Scientist: The target is an Xcc1710-like domain-containing protein from Betaproteobacteria: MKLHEQRVAHLNTVTGYGPGYIEINGARHAGNLIVVAAAVQSWAVAGFESLQRQDFDPVLSHEPEVVLLGTGLRHRLVHPALTASLARAGVALEAMDTRAACRTYNILVSDGRRVAGALLQEVAGS

The starting nanobody, numbered sequentially, is: QVQLQESGGGLVQPGGSLRLSCAASGSTDSIIAMGWYRQVPGKERELVATILRGGNTLFADSARGRFTISRGNAKNTVYLQMNNLKPEDTAVYYCWSITLRDMTEKTWGQGTQVTVSS

In silico complex, binder last:
């Protein structure tokens, strides 16, 4: 029986993306997402412009070394107060467009780092 | 394409310092992260340090507190400052990068030898 070996080898990686979805391990996910090595979760936020420190509480519960904020179709600058508040909690925040965040997440997770992807998805018209 | 060229390796006494450089050329605007791995003969490569496009850095436990990673003014060059070197730091050091085009693969340099010996 090899149940233990199967569970130990599972890691969430981004395997693709398209309009309105991100594919994690072959499965499509709509909406904003939190991705870590062991979990994929919906991220209940209204959008980039309304992000507040407490919106990151479900992300920080995974105790990441770094949070990769995917800001959608293009890189958008995070308000310095938000970055500073996460830094006071000992967490680096790196903002980039969501495609870049997915690629960076895959590299960091494959390197064994504790990375969380906090990924905003842009729908048509964003 | 991105090409990477390391420099700065050499022989150093225990407790000494070296600064490694990695110059990137080609399609450098697409780079989203760079860093360093090292390989001791007979062992697997291990991560040393990563620098992200926004400037955040990550270090392996073996490097934390002794090494720093930084980017030059033009952002096409990455430096690894290694202080208080120990014989255990002896390895070939490889620069690496990832770009928007490469979903899962790093681009690697040719490596530079660091030898820490009394």
């Amino acid at each position: 029986m090899k149940l233990h070996e199967q569970r130990v080898a599972h890691l969430n990686t981004v395997t693709g993306y398209g309009p309105g979805y991100i594919e994690i391990n072959g499965a499509r996910h709509a909406g904003n997402l939190i991705v870590v090595a062991a979990a994929v979760q919906s991220w209940a936020v209204a959008g980039f412009e309304s992000l507040q420190r407490q919106d990151f509480d479900p992300v920080l519960s995974h105790e990441p070394e770094v949070v990769l904020l995917g800001t959608g179709l293009r890189h958008r600058l995070v308000h310095p107060a938000l970055t500073a508040s996460l830094a006071r909690a000992g967490v680096a925040l790196e903002a980039m467009d969501t495609r870049a965040a997915c690629r960076t997440y895959n590299i960091l997770v494959s390197d064994g780092r504790r990375v969380a992807g906090a990924l905003l998805q842009e729908v048509a018209g964003s | 394409q991105v090409q990477l060229q390391e420099s700065g390796g050499g022989l150093v006494q225990p407790g000494g310092s070296l600064r490694l450089s990695c110059a990137a050329s080609g399609s450098t605007d697409s780079i989203i992260a760079m860093g360093w791995y090292r390989q001791v003969p007979g062992k697997e490569r291990e991560l040393v340090a990563t620098i992200l496009r926004g400037g955040n850095t990550l270090f392996a436990d073996s490097a934390r507190g002794r090494f720093t990673i930084s980017r030059g003014n033009a952002k096409n060059t990455v430096y690894l400052q290694m202080n208080n070197l120990k014989p255990e730091d002896t390895a070939v050091y490889y620069c690496w990068s990832i770009t928007l085009r490469d979903m899962t693969e790093k681009t690697w340099g040719q490596g530079t030898q660091v030898t820490v010996s009394s």

Colleague: However plausible they seem, all structures and binding effects here are computed, not measured.

Scientist: The first candidate combines p.Ile32Trp, p.Arg53Thr and p.Phe59Tyr. The binder's CDR1 Ile32 rests on target Ala100. In CDR2, Arg53 grazes target Glu94, Met96, Asp97 and Ala100, while Phe59's backbone hydrogen-bonds to target Arg113. Could these tighten the predicted hold?

Colleague: No, the predicted hold stays similar, so we keep the starting design. Trp32 adds target Met96, Thr53 only brushes Glu94, and Tyr59 keeps the backbone bond. Binder Lys106 gains contact with target Ile107, but binder Leu100 leaves Ala100, so gains and losses may cancel.

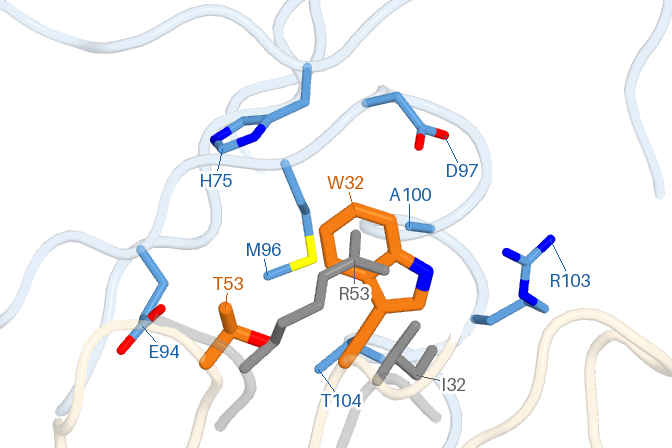
Binder substitutions p.Ile32Trp and p.Arg53Thr near target Glu94, Met96 and Ala100, with old side chains gray, new ones orange and target residues blue. Only one of the repeated predictions is pictured each time, with dashes for its possible hydrogen bonds; the text follows the consensus of the predictions, so the two can differ.

Scientist: I only have budget for predicted improvements. Does p.Arg101Glu qualify? This CDR3 arginine hydrogen-bonds through its backbone to target Arg103.

Colleague: It doesn't; predicted binding is flat. Glu101 makes no lasting contact, suggesting that the bond contributes little.

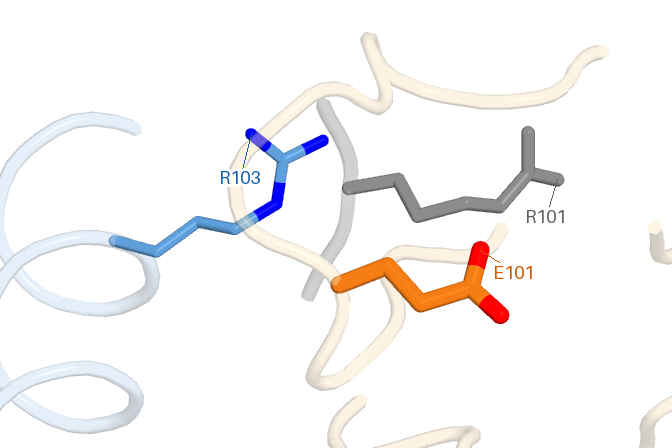
The p.Arg101Glu substitution with target Arg103.

Scientist: Thr50, in the binder's CDR2, just reaches target Leu108. Does the model bind better with p.Thr50Glu?

Colleague: No, predicted binding is far worse, with no reliable binding arrangement. A longer, charged side chain probably fits poorly beside that hydrophobic leucine.

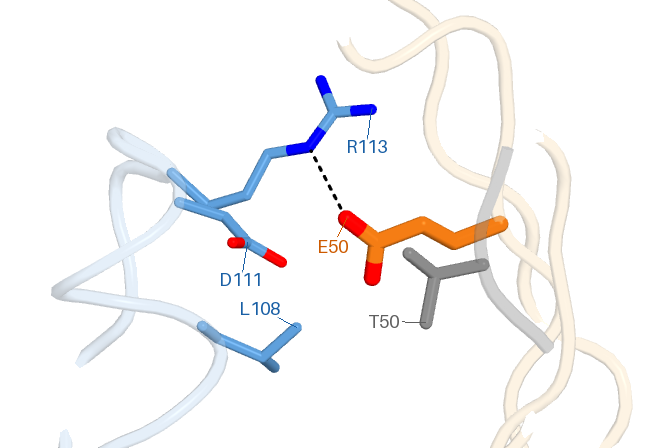
The p.Thr50Glu substitution with target Leu108, Asp111 and Arg113.

Scientist: CDR2's Gly54 makes a backbone hydrogen bond to target Glu94. Could p.Gly54Ser give a tighter modelled hold?

Colleague: No, the modelled hold is similar. Ser54 keeps that bond and adds another to Glu94, while binder Asp102 loses its backbone bond to target Arg103. An extra hydrogen bond may gain little when both partners could bond to water instead.

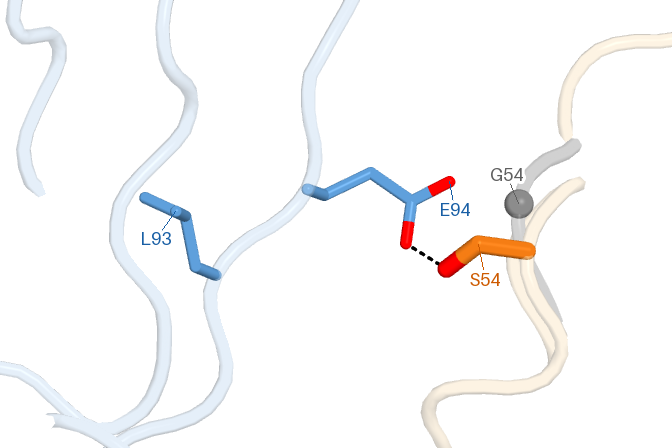
The p.Gly54Ser substitution with target Leu93 and Glu94.

Scientist: Is p.Ile32Leu worth my budget? The binder's isoleucine sits against target Ala100.

Colleague: It is; predicted binding rises sharply, making this the best design so far. Leu32 touches both Ala100 and Arg103 on the target helix. Binder Leu52 also gains target Leu108, and binder Leu58 gains target Glu65. Leucine branches farther from the backbone than isoleucine, which may let it fit the helix and help CDR2 settle.

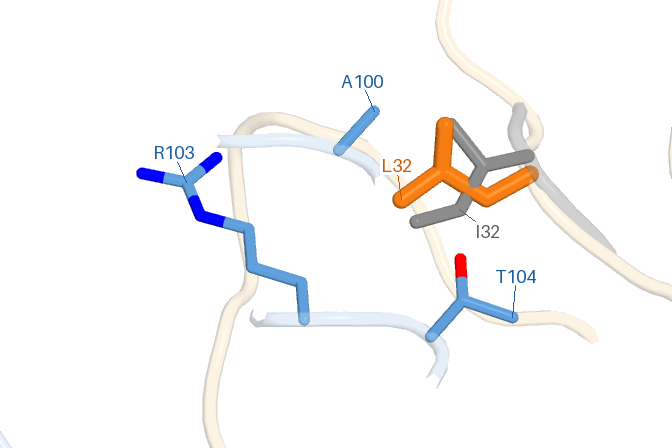
The p.Ile32Leu substitution with target Ala100, Arg103 and Thr104.

Scientist: With Leu32 carried forward, is binding predicted to be better with p.Arg53Gln? The binder's arginine only skims target Glu94, Met96, Asp97 and Ala100.

Colleague: No, it's predicted to be about the same. Gln53 bonds to Glu94 through its backbone, and binder Met103 loses contact with target Arg103. The positive charge at 53 seems dispensable.

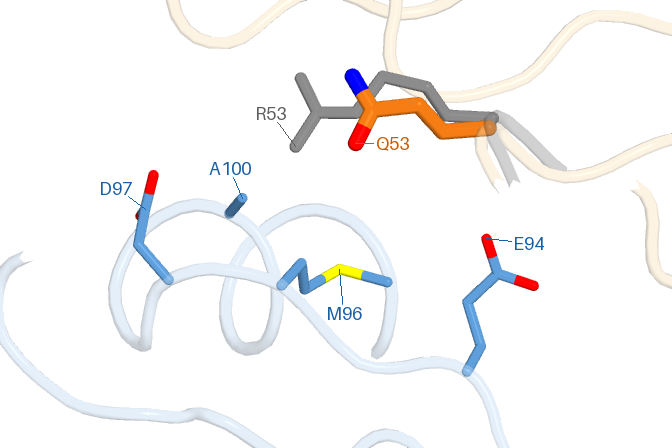
The p.Arg53Gln substitution with target Glu94, Met96, Asp97 and Ala100.

Scientist: CDR2's Leu58 lies against target Glu65, Val66, Leu108 and Arg113. Could p.Leu58Glu tighten the computed hold?

Colleague: No, the computed hold is far looser, and no dependable complex emerges. Although Arg113 offers an opposite charge, glutamate would probably sacrifice hydrophobic packing on Val66 and Leu108 and repel Glu65.

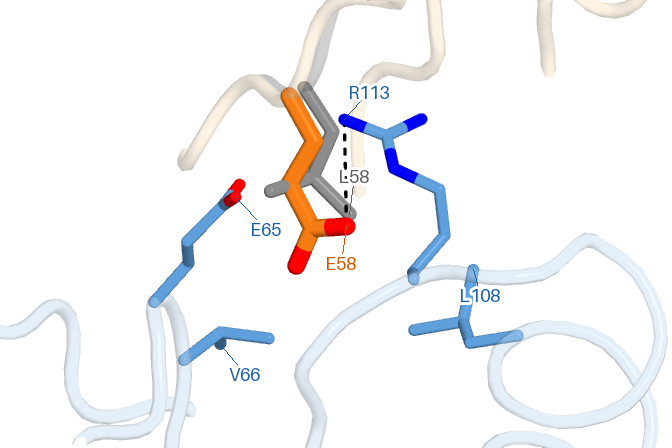
The p.Leu58Glu substitution with target Glu65, Val66, Leu108 and Arg113.

Scientist: Does p.Leu32Ser qualify for the budget? It replaces the binder leucine touching target Ala100 and Arg103.

Colleague: It doesn't; predicted binding goes down. Ser32 hydrogen-bonds to target Thr104, and binder Asn56 adds a backbone bond to target Glu94. Those bonds apparently cannot make up for the leucine's lost packing.

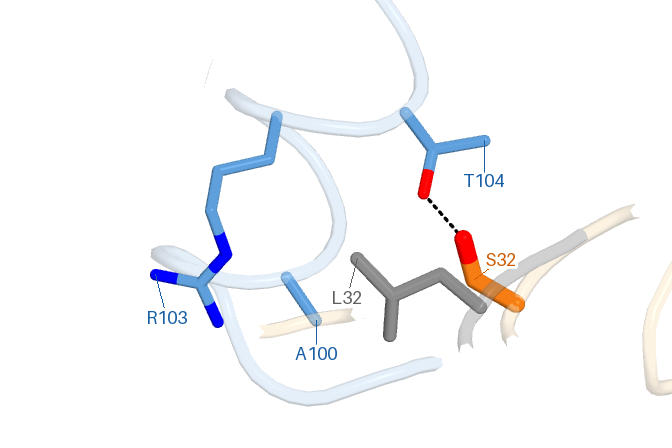
The p.Leu32Ser substitution with target Ala100, Arg103 and Thr104.

Scientist: CDR3's Lys106 forms a salt bridge with target Asp111. Does the model bind better with p.Lys106Glu?

Colleague: No, far worse in the prediction. The bridge disappears and Glu106 merely grazes target Ile107. Binder Leu52 also loses target Leu108, and binder Leu58 loses target Arg113. Replacing attraction to Asp111 with repulsion probably unsettles the wider interface.

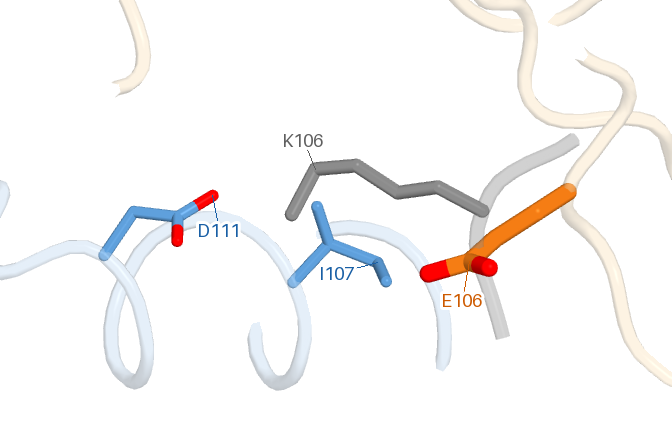
The p.Lys106Glu substitution with target Ile107 and Asp111.

Scientist: Gly55 in CDR2 hardly contacts target Glu94. Could p.Gly55Asp strengthen the predicted hold?

Colleague: No, the predicted hold stays similar. Asp55 remains just as peripheral, though binder framework residue Leu47 picks up target Arg113. The new charge is probably too far from the target to matter.

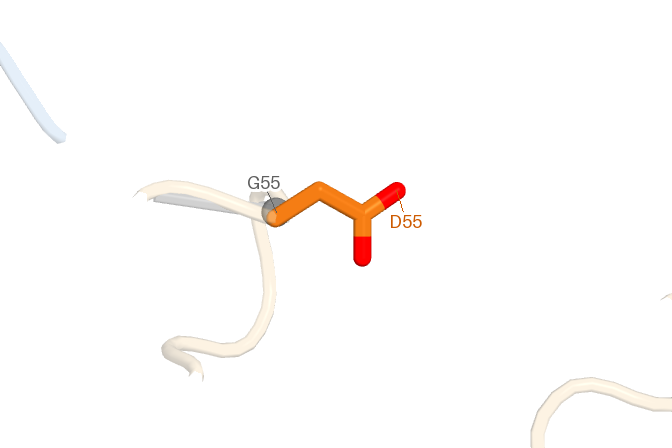
The p.Gly55Asp substitution, with no target residue close enough to be drawn.

Scientist: Would p.Lys106Arg earn a place in my budget? Again, the binder's lysine pairs with target Asp111.

Colleague: It would; predicted binding goes up, and this becomes the best design so far. Arg106 preserves the salt bridge and also lies against target Ile107. Its broad, flat guanidinium group probably lets it supply charge and packing together.

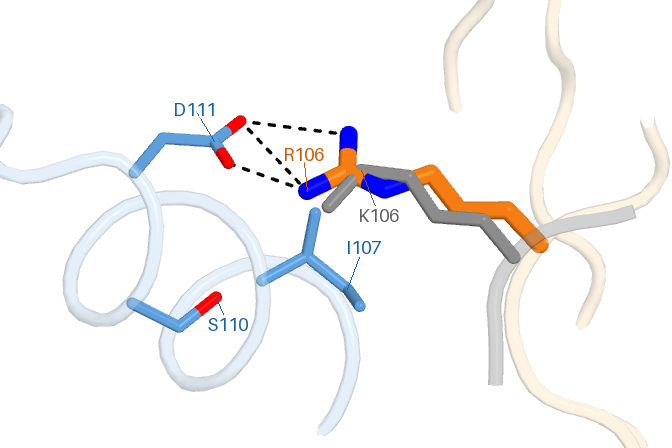
The p.Lys106Arg substitution with target Ile107, Ser110 and Asp111.

Scientist: Keeping Arg106, does the modelled binder do better with the reversion p.Leu32Ile? The leucine contacts target Ala100 and Arg103.

Colleague: No, predicted binding is worse. Ile32 retains Ala100 but no longer reaches Arg103. Because the two side chains are isomers, this points to shape as the reason.

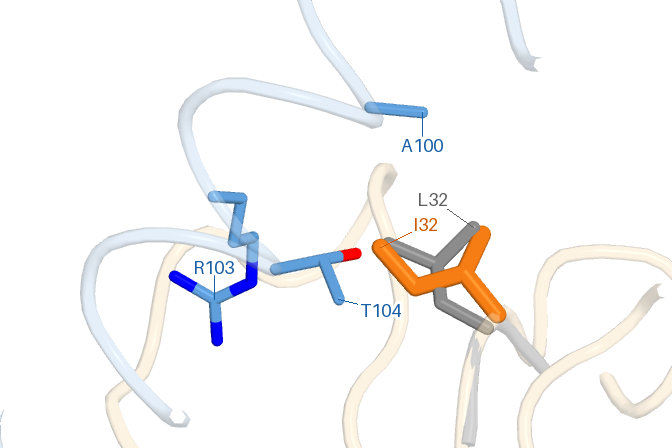
The p.Leu32Ile substitution with target Ala100, Arg103 and Thr104.

Scientist: Take p.Leu32Phe, p.Phe59Leu and p.Thr104Ser together. Binder Leu32 touches target Ala100 and Arg103, Phe59's backbone bonds to target Arg113, and the binder's CDR3 Thr104 brushes target Arg103. Could this candidate hold tighter in the model?

Colleague: No, the modelled hold is much looser. Phe32 keeps Ala100 but trades Arg103 for target Met96, while Leu59 and Ser104 keep their predecessors' contacts. Binder Asn56 gains contacts with target Glu94, and binder Ile98 with target Thr104, but binder Leu52 and Leu100 lose target Leu108 and Arg99, respectively. The ring may fit poorly, though no single substitution can be blamed.

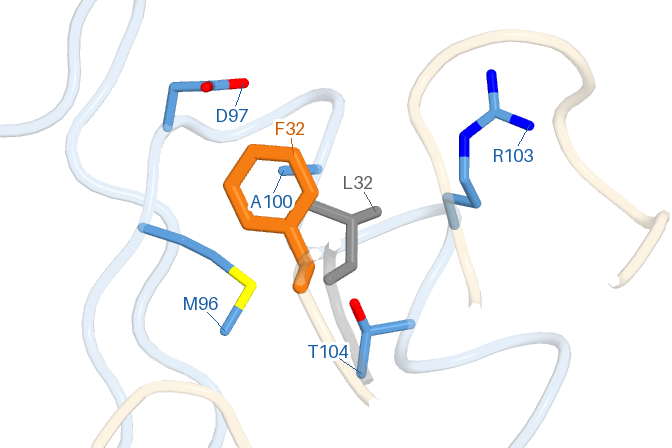
The p.Leu32Phe substitution with target Met96, Ala100 and Arg103.

Scientist: In the best design so far, binder Arg101 has no persistent target contact. Does p.Arg101Lys qualify for funding?

Colleague: It doesn't; predicted binding is flat. Lys101 has no stable contact either. Together with the glutamate result, that suggests charge matters little here.

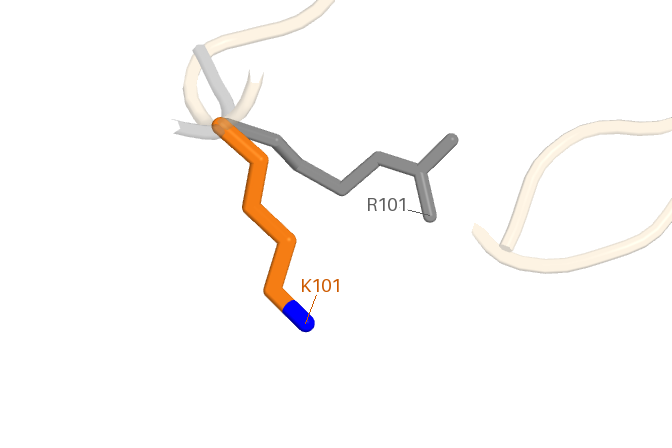
The p.Arg101Lys substitution, with no target residue near enough to be drawn.

Scientist: Is predicted binding better with p.Leu52Gln, p.Leu100Glu and p.Arg101Gln? CDR2's Leu52 rests on target Glu94 and Leu108, CDR3's Leu100 rests on target Arg99 and Arg103, and Arg101 has no regular partner.

Colleague: No, it's predicted to be far worse, and the binder sits differently. Gln52 now touches target Ala100 and hydrogen-bonds to target Arg103 and Thr104, while Glu100 and Gln101 make no lasting contacts. Losing a hydrophobic anchor at 52 is a plausible cause, but that substitution isn't tested alone.

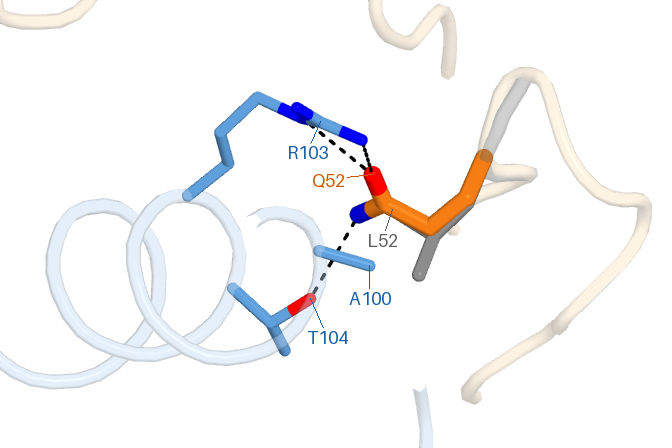
The p.Leu52Gln substitution with target Ala100, Arg103 and Thr104, with the old binder laid onto the new pose.

Scientist: Consider p.Ile98His, p.Leu100Glu and p.Asp102Thr, all in CDR3. Ile98 lies against target Ile107, Leu100 against target Arg99 and Arg103, and Asp102 now lacks a stable contact. Could they tighten the predicted hold?

Colleague: Yes, the predicted hold is tighter, and all three enter the best design so far. His98 touches both Ile107 and Arg103. Glu100 and Thr102 make backbone hydrogen bonds to Arg103, although Glu100 sits near the like charge of target Asp97. Binder Arg53 and Met103 gain backbone bonds to target Glu94 and Asn106, respectively. The loop may sit better around Arg103, but the credit belongs to the set. It also shows that Glu100 can be accommodated.

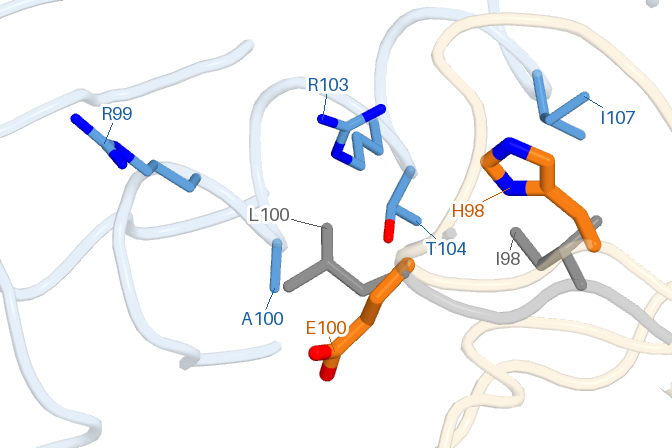
The p.Ile98His and p.Leu100Glu substitutions with target Arg99, Arg103 and Ile107.

Scientist: On that background, does p.Arg106Ile merit my budget? The binder's arginine touches target Ile107 and forms a salt bridge with target Asp111.

Colleague: It doesn't; predicted binding falls steeply. Ile106 keeps the packing but cannot form the bridge. Binder His98 gains a bond to target Arg103's backbone, while binder Leu58 loses target Arg113 and binder Met103 loses its bond to target Asn106. Across the residues tried at 106, positive charge looks like the main requirement.

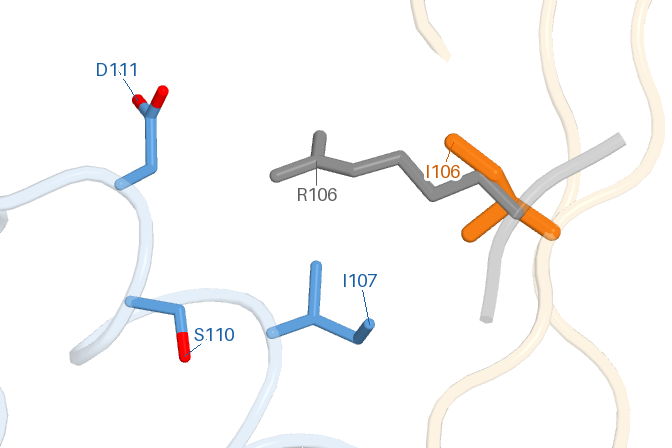
The p.Arg106Ile substitution with target Ile107, Ser110 and Asp111.

Scientist: Does the model bind better with p.Arg53Leu, p.Phe59Ile and p.Glu100Trp? These binder residues bond through their backbones to target Glu94, Arg113 and Arg103, respectively, and Glu100 lies near target Asp97.

Colleague: No, predicted binding is worse. All three backbone bonds survive and the like-charge pairing disappears, so the contacts don't explain the decline.

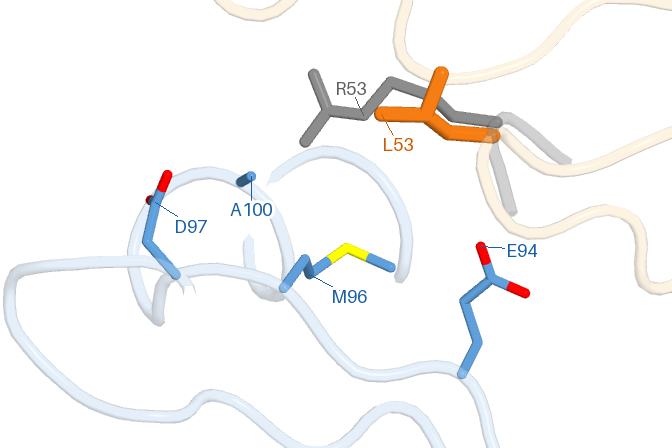
The p.Arg53Leu substitution with target Glu94, Met96, Asp97 and Ala100.

Scientist: Which design comes out best overall?

Colleague: The one carrying p.Ile32Leu, p.Ile98His, p.Leu100Glu, p.Asp102Thr and p.Lys106Arg. It is predicted to bind far better than the start, with a confidently modelled interface: QVQLQESGGGLVQPGGSLRLSCAASGSTDSILAMGWYRQVPGKERELVATILRGGNTLFADSARGRFTISRGNAKNTVYLQMNNLKPEDTAVYYCWSHTERTMTERTWGQGTQVTVSS

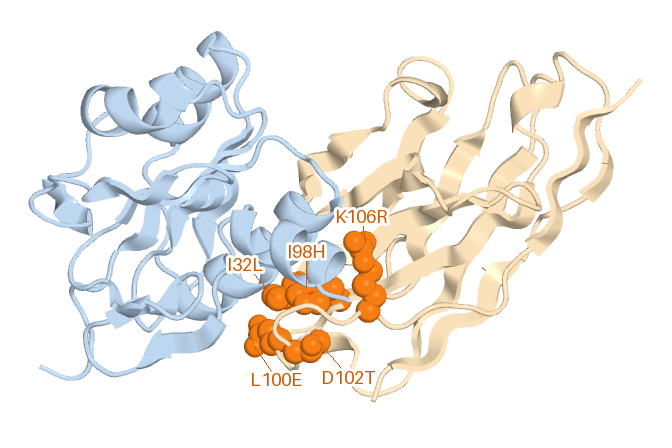
The whole final complex, with the target pale blue, the binder pale orange and side chains that differ from the start as orange spheres.

Scientist: What does this target want from a binder?

Colleague: The predictions favor close packing along the target helix, with a positive charge opposite Asp111. At binder position 32, leucine reaches target Ala100 and Arg103 and beats isoleucine and serine; candidates with aromatic rings there bring no gain. At 106, arginine combines the salt bridge with packing on target Ile107. His98, Glu100 and Thr102 are favored as a group around target Arg103.

The predictions also favor keeping binder Leu58, and probably Leu52, against target Leu108. Binder Tyr37 and Trp96 contact target Asp111 and Ile107, and binder Asn56 bonds to target Leu93 and Glu94, though those three binder positions are untested. Binder positions 53, 54, 55 and 101 tolerate the single substitutions tried, without predicted gain.

What the predictions discourage is glutamate at binder positions 50 or 58, losing the positive charge at 106, and trading well-fitted hydrophobic packing for a hydrogen bond.